Nanobody design against a Desulfosarcina nucleotidyltransferase domain protein

A loop phenylalanine, set between two tyrosine-bearing helical stretches, is the landmark of this site on a polymerase beta nucleotidyltransferase domain-containing protein from Desulfosarcina. The binder is a 116-residue nanobody, numbered sequentially rather than by an antibody scheme. All structures and outcomes here are model predictions, not laboratory measurements.

Target, possibly one domain of the protein: MTDLQEKIGSYFKSREEVVAIYLYGSHASGKERHYSDVDVGIVLRHRFLQQAFELQSQYMTGLGRLLRKEVHTVVLNTAGELLLKQVFSKGIVICINDEDAFRRFRMNRYAMISDFGYYLKMTQSGFRRKIIEEGHHG

Starting nanobody: EVQLVESGGGLVQAGGSLRLFCAASGFTVSDYVVAWLRQAPGKRREWVALIFTDGDAYYADSVKDRFTISRDNAKNTVSLQMNSLKPEDTAIYFCARMSPDEEPLWGQGTQVTVSS

Structure prediction before any mutation:
């Protein structure tokens, strides 16, 4: 764990609204302008999703002050496929406040975005119900 | 060359144990999600276990508490310890490298036969 990761982890530790935190990268070209940017993905508990925009903004400001860096925050519960692929491919889990909730979130989203989704059938209640509720395609 | 090679399969009596290995070459196994799947005669290929890059492991209900997936980063291998084997566990076992943004990489499979 780097010093940066430990500071971010401490910032989110024990927050009742937070299930887990990812650190991930989002840039390539223009590296000089974006060299200090910090990309943080947040998994929220379901009952706090209505507050996602407010929380996301609070985290961006609070972490920006703590780290003295430009911070980009995103709530992963409603993130699109492209961002989730980036987070799951190269992201690092740096904080888990609720292991059971995180394990369910990760398996559900990984199954939705991977070619292995067909094979990752678990129980009908957890996996199948979640996909139906969150599907937005025709 | 990038590949996965399964080994450790064989014939075993019901109630016995067996350990499968999946050796990766051309890539670092800990950078990917790695899964074990199996295909019994006349059946579709089904998921058995997987291990995420952080080492956390997940299992199908049919094998939970009997099978253990683990990773040895120094040897660049993933293994599947199979205990309390049943005739229903008879299948060709495959390992697969998974990534959300790449096609899965499959091994050739190793046969496991559990006799009653």

In the starting model, the nanobody's CDR2 lies against the target's Arg103, Arg106 and Met107, while CDR3 reaches from Lys85 to Phe116. Framework residues cover the target's Phe116, Tyr119 and Leu120. Each step swaps nanobody residues in the best design so far, called the reference, and is compared with it.

Step 1 makes L50R+D54S+Y59R in CDR2, and the variant is expected to be a much weaker binder. In the reference, Leu50 rests on the target's Met107, Asp54 forms a salt bridge with its Arg106, and Tyr59 has no steady partner. The variant cannot be placed reliably. Charging a nonpolar contact and removing an ion pair could each hurt, but their effects are not separable.

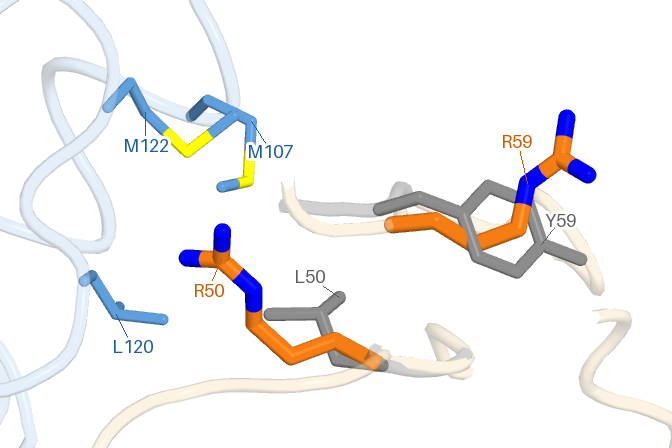
L50R and Y59R laid onto the earlier pose near target Met107, Leu120 and Met122, with old side chains gray, new ones orange and target residues blue. These views use one predicted model apiece and draw its polar contacts as dashes; some don't hold up in repeat predictions, and the text doesn't count them.

Step 2, V33L+L50D+Y58W, is far inferior by the score. The reference's Val33 in CDR1 touches the target's Tyr110, and its Tyr58 in CDR2 lies across Arg103 and Met107 while hydrogen bonding to Arg106. No dependable complex emerges. An acid beside the target's methionine may be costly, as may either larger side chain.

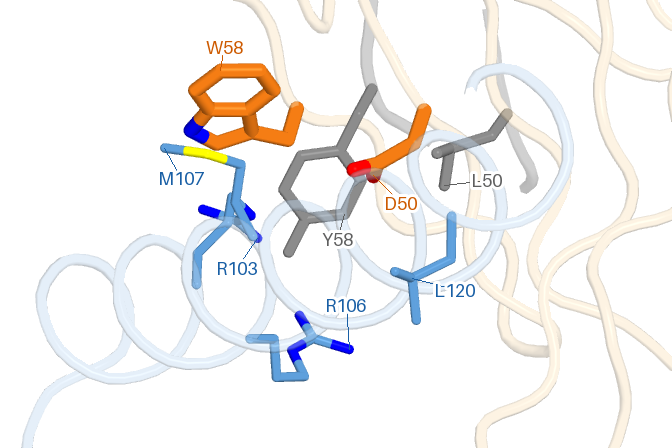
Y58W and L50D with target Arg103, Arg106, Met107 and Leu120.

Step 3 tries D54E alone, and a far weaker binder is expected. Glutamate keeps the charge that pairs with the target's Arg106 and adds just one methylene, yet the model no longer settles on a binding mode. The salt bridge seems to depend on reach and geometry as well as charge.

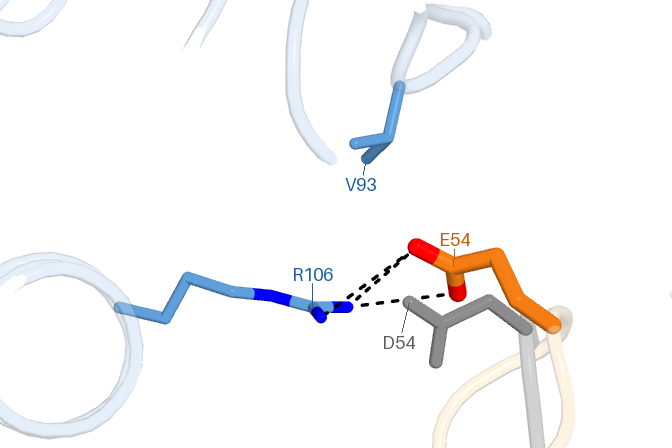
D54E with target Val93 and Arg106.

With A57E in step 4, the design is inferior by the score. Ala57 in CDR2 makes a backbone hydrogen bond to the target's Arg103, whereas Glu57 only grazes that residue. The lost bond need not be the cause, since another acid next to the nanobody's Asp54 and Asp56 might itself unsettle the loop.

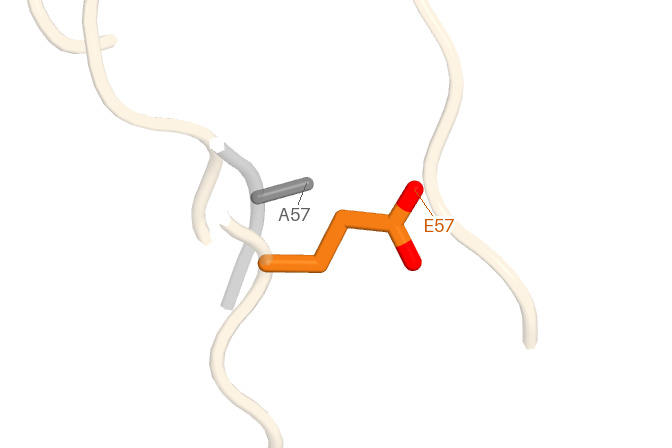
A57E, with no target residue close enough to be drawn.

Step 5 brings P100S to CDR3 and is expected to give a weaker binder. Pro100 nestles among the target's Lys85, Phe88, Ser89, Tyr110 and Ile113. Serine keeps only Lys85, to which it adds a backbone hydrogen bond. That is probably poor compensation for a rigid, nonpolar ring in a largely hydrophobic hollow.

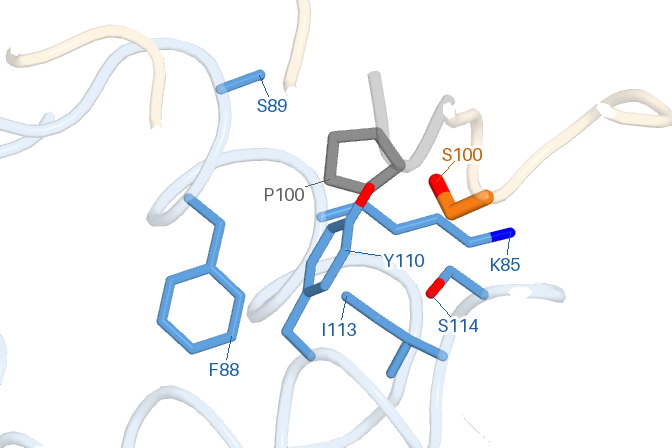
P100S with target Lys85, Phe88, Ser89, Tyr110 and Ile113.

V33I+S99G+D101W, step 6, comes out inferior by the score. Ile33 still meets the target's Tyr110, and position 99 in CDR3 remains marginal to the interface. Trp101 gives up the aspartate's hydrogen bond to the target's Ser89 and leans on Leu82, Lys85 and Gln86 instead. The bulky ring or a more flexible, glycine-containing loop may be responsible, though no swap is isolated.

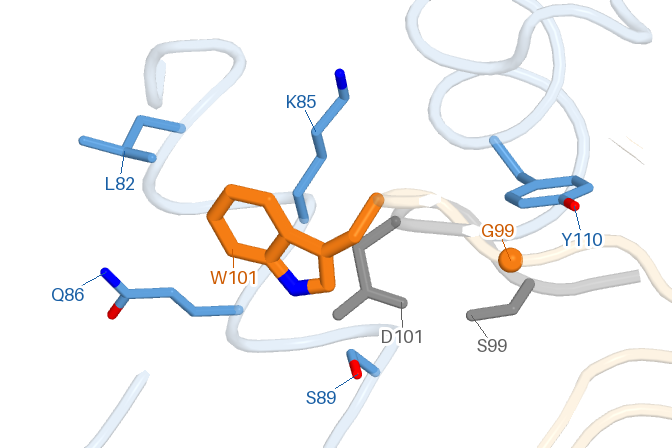
D101W and S99G with target Leu82, Lys85, Gln86, Ser89 and Tyr110.

Step 7 combines D56L+Y59R+D101V and is about level by the score, so the starting design remains the reference. Leu56 loses the aspartate's salt bridges to the target's Arg103 and Arg106, and only brushes Ile96, Glu99 and Arg106. Val101 trades the hydrogen bond to the target's Ser89 for contact with Lys85, and Arg59 finds no steady partner. The nanobody's Ala57 also loses its backbone bond. These polar contacts appear dispensable, at least in this combination.

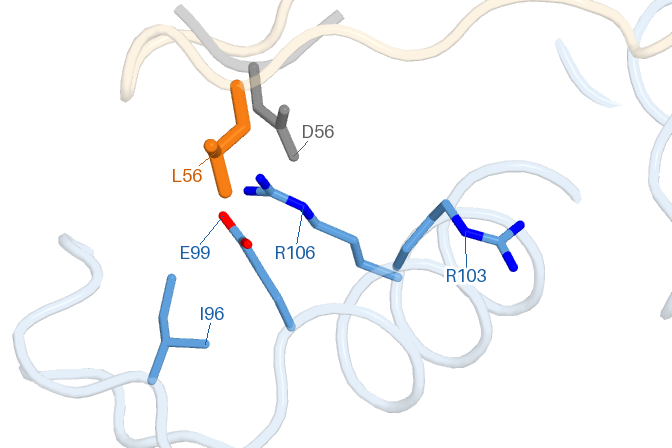
D56L with target Ile96, Glu99, Arg103 and Arg106.

For P104I in step 8, expected binding is essentially unchanged, and the swap is not kept. Pro104 in CDR3 touches the target's Asp115, and isoleucine reaches Tyr119 as well. Meanwhile the nanobody's Asp56 comes close to the target's Glu99, and that like-charge approach may offset the added contact.

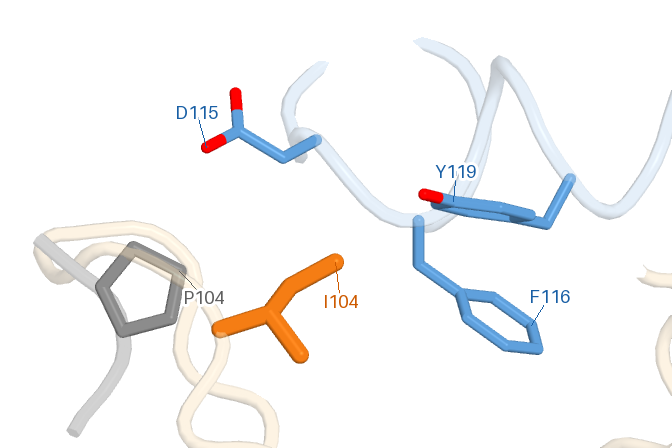
P104I with target Asp115, Phe116 and Tyr119.

Step 9 makes L50V+Y58F+S99R, which is far inferior by the score. The swaps shorten the side chain facing the target's Met107, remove the tyrosine hydroxyl where position 58 bonds to Arg106, and put a long cation near Ser89 and Tyr110. With no trustworthy model of the complex, the loss cannot be assigned among them.

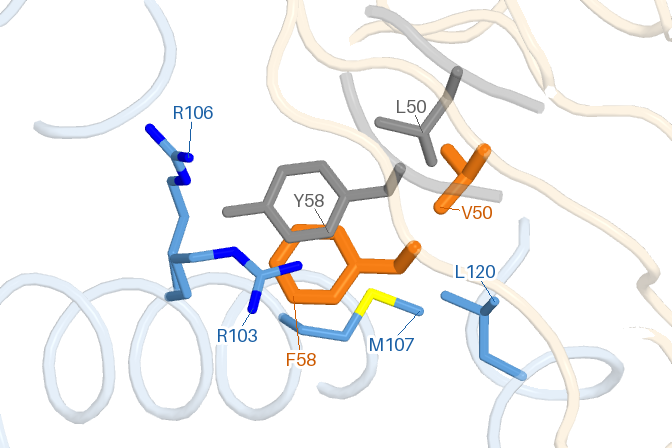
Y58F and L50V with target Arg103, Arg106, Met107 and Leu120.

Step 10, D56K+Y58S+M98L, is expected to be a much weaker binder. Lysine places a positive charge where aspartate paired with two target arginines, serine removes the ring over Arg103 and Met107, and leucine replaces the CDR3 methionine touching Phe116. The binding mode becomes uncertain. Since an uncharged residue at 56 was tolerated, repulsion or the missing ring is a likelier cause than the lost salt bridges alone.

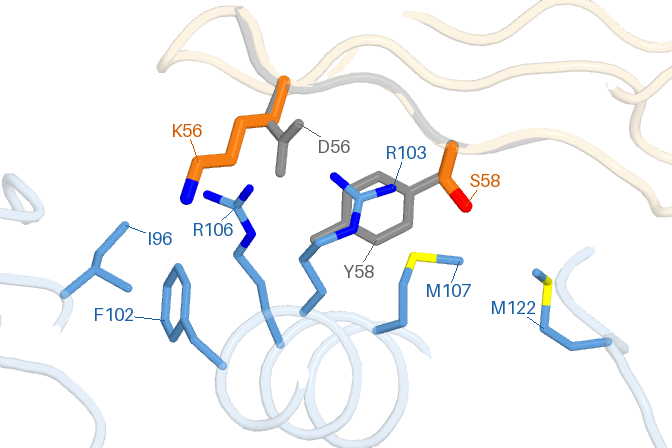
Y58S and D56K laid onto the earlier pose near target Arg103, Arg106 and Met107.

Step 11 tests M98F alone, and the variant is expected to be a stronger binder. It becomes the reference. Methionine touches only the target's Phe116, while phenylalanine spans Asp115, Phe116 and Tyr119. Fuller engagement of this partly aromatic patch plausibly explains the gain, even though the nanobody's Leu50 loses contact with the target's Met107.

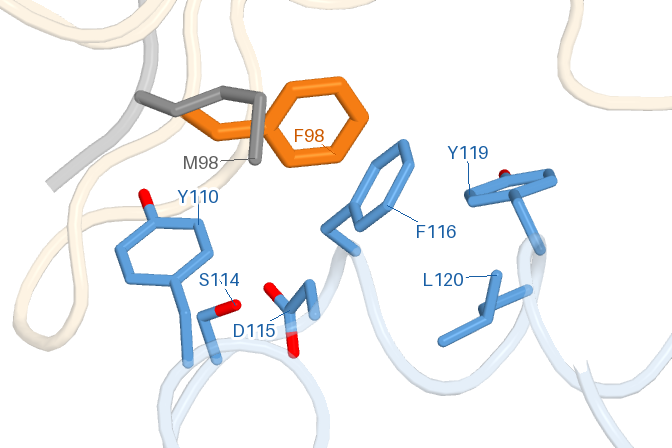
M98F with target Asp115, Phe116 and Tyr119.

In step 12, Y58L+F98Y+S99T proves far inferior by the score. Leucine replaces the ring lying on the target's Arg103, Arg106 and Met107. Tyrosine adds a hydroxyl at the Phe116 patch, and threonine adds a branch near the target's Tyr110 and Ser114. No reliable placement results, so neither CDR can be singled out.

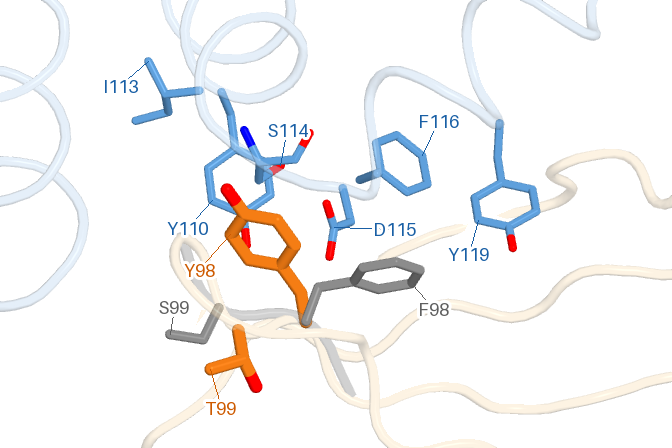
F98Y and S99T laid onto the earlier pose near target Tyr110, Ser114, Asp115, Phe116 and Tyr119.

Step 13 makes A57L+F98S+P104S and is superior by the score, so all three swaps enter the reference. The nanobody shifts on the target. Ser98 gives up the ring's contacts with Asp115 and Tyr119, but touches Tyr110 and Phe116 and hydrogen bonds to Tyr110 through both backbone and side chain. Ser104 bonds to the target's Asp115 in the same two ways and also touches Phe116. Leu57 has no steady contact, so the backbone bond to the target's Arg103 goes.

Elsewhere, the nanobody's Ser99 gains a backbone bond to Tyr110, its Leu37 and Ala96 take over from Trp47 and Leu50 against Phe116, and its Glu103 moves away from the like-charged Asp115. Small polar side chains may let CDR3 settle into a better hydrogen-bonded fit, but the credit belongs to the swaps as a set.

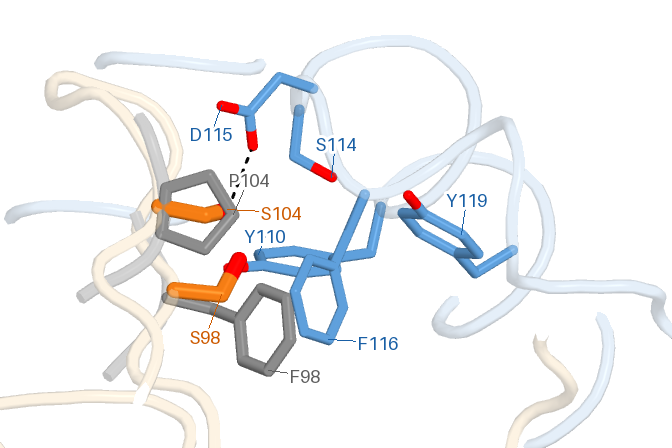
F98S and P104S with target Tyr110, Asp115, Phe116 and Tyr119.

Y59R, alone in step 14, leaves the design about even by the score and is not carried forward. Neither tyrosine nor arginine holds a steady target contact, although the pose moves. This suggests that the loss in step 1 came from the swaps at 50 or 54, with the caveat that the reference has since changed.

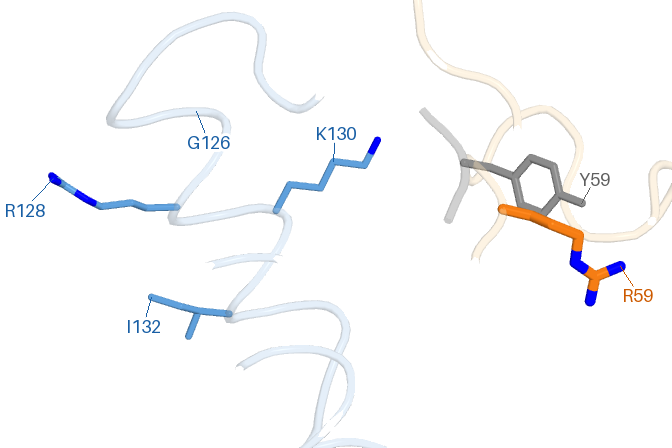
Y59R with target Gly126, Arg128, Lys130 and Ile132.

From L57T+Y58F+S98M in step 15, a much weaker binder is expected. In a shifted pose, Thr57 regains the backbone bond to the target's Arg103, Asp56 touches that arginine, and Phe58 still covers Arg103 and Met107. Met98 keeps the serine's contacts with the target's Tyr110 and Phe116, apart from the side-chain hydrogen bond to Tyr110. The missing hydroxyls at 58 and 98 may matter, but the contacts change too little to explain so large a drop.

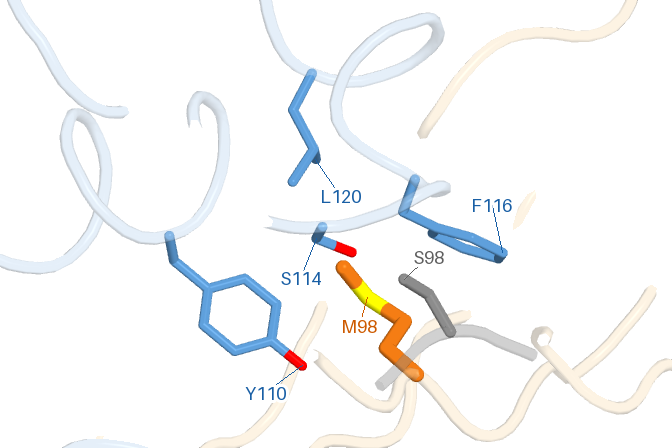
S98M with target Tyr110, Ser114, Phe116 and Leu120.

Step 16 isolates Y58W, which is far inferior by the score. Tryptophan meets the same target residues as tyrosine, Arg103 and Met107, so the contacts offer no explanation. The pose does shift, hinting that this spot requires tyrosine's particular shape and hydroxyl rather than any aromatic ring.

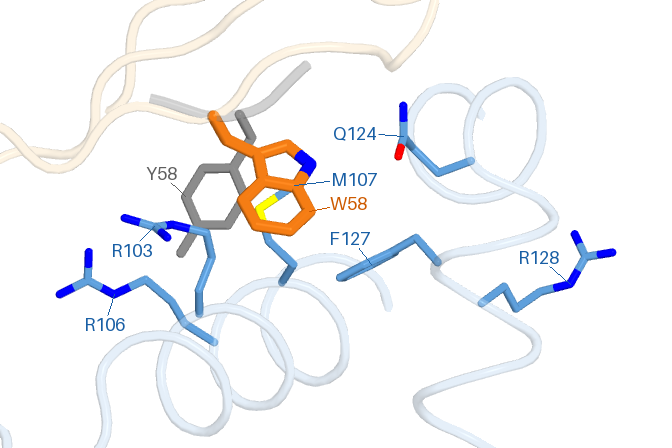
Y58W with target Arg103, Arg106 and Met107.

Step 17, I51L+Y58V+E103D, is expected to yield a far weaker binder. Position 51 in CDR2 has no steady target contact before or after. Val58 keeps the target's Arg103 but loses Met107, and Asp103 in CDR3 brings its negative charge close to the target's Asp115, which glutamate only skimmed. The pose shifts, with the nanobody's Glu46 meeting Thr123 and its Leu50 meeting Leu120. Lost coverage and charge repulsion are both plausible causes.

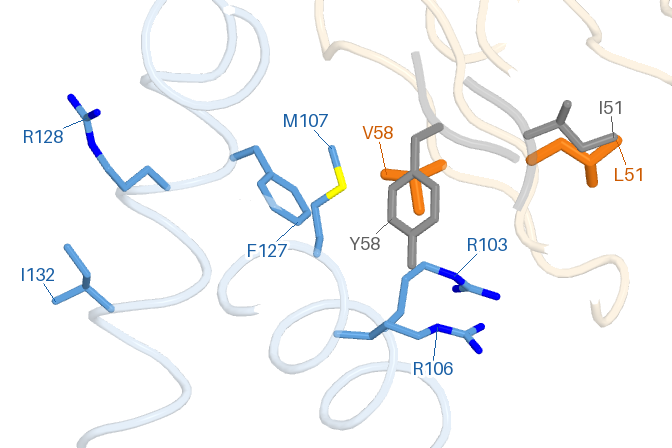
Y58V and I51L with target Arg103, Arg106 and Met107.

The best design overall is that of step 13, which differs from the start by A57L+M98S+P104S. It is expected to be a stronger binder than the start, and its modelled interface is moderately confident.

Final nanobody: EVQLVESGGGLVQAGGSLRLFCAASGFTVSDYVVAWLRQAPGKRREWVALIFTDGDLYYADSVKDRFTISRDNAKNTVSLQMNSLKPEDTAIYFCARSSPDEESLWGQGTQVTVSS

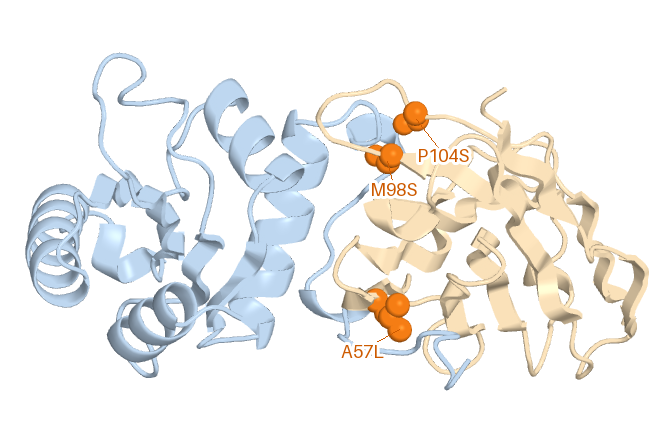
The whole final complex, with the target pale blue, the nanobody pale orange and the side chains that differ from the start as orange spheres.

On the target's Arg103, Arg106 and Met107, the predictions favor a CDR2 with a short acid at 54 and tyrosine at 58. Every variant lacking Tyr58 fares far worse, though only tryptophan is tested alone. The nanobody's Leu50 also looks worth keeping, on evidence from combined swaps only. Positions 56 and 59 seem more forgiving.

In CDR3, the predictions favor Pro100 in the hollow by the target's Phe88, Tyr110 and Ile113. Position 98 can use phenylalanine against the Phe116 patch, but the best result comes with serines at 98 and 104, hydrogen bonded to the target's Tyr110 and Asp115, alongside Leu57. The nanobody's Val33 and Phe52 also cover Tyr110, and its Leu37 and Trp106 cover Phe116 and Tyr119, although of these only Val33 is varied.

The predictions argue against lengthening the acid at 54, placing glutamate at 57, changing the ring at 58 or putting serine at 100. More tentatively, they disfavor charge beside the target's Met107, a cation facing its arginines and an acid close to its Asp115.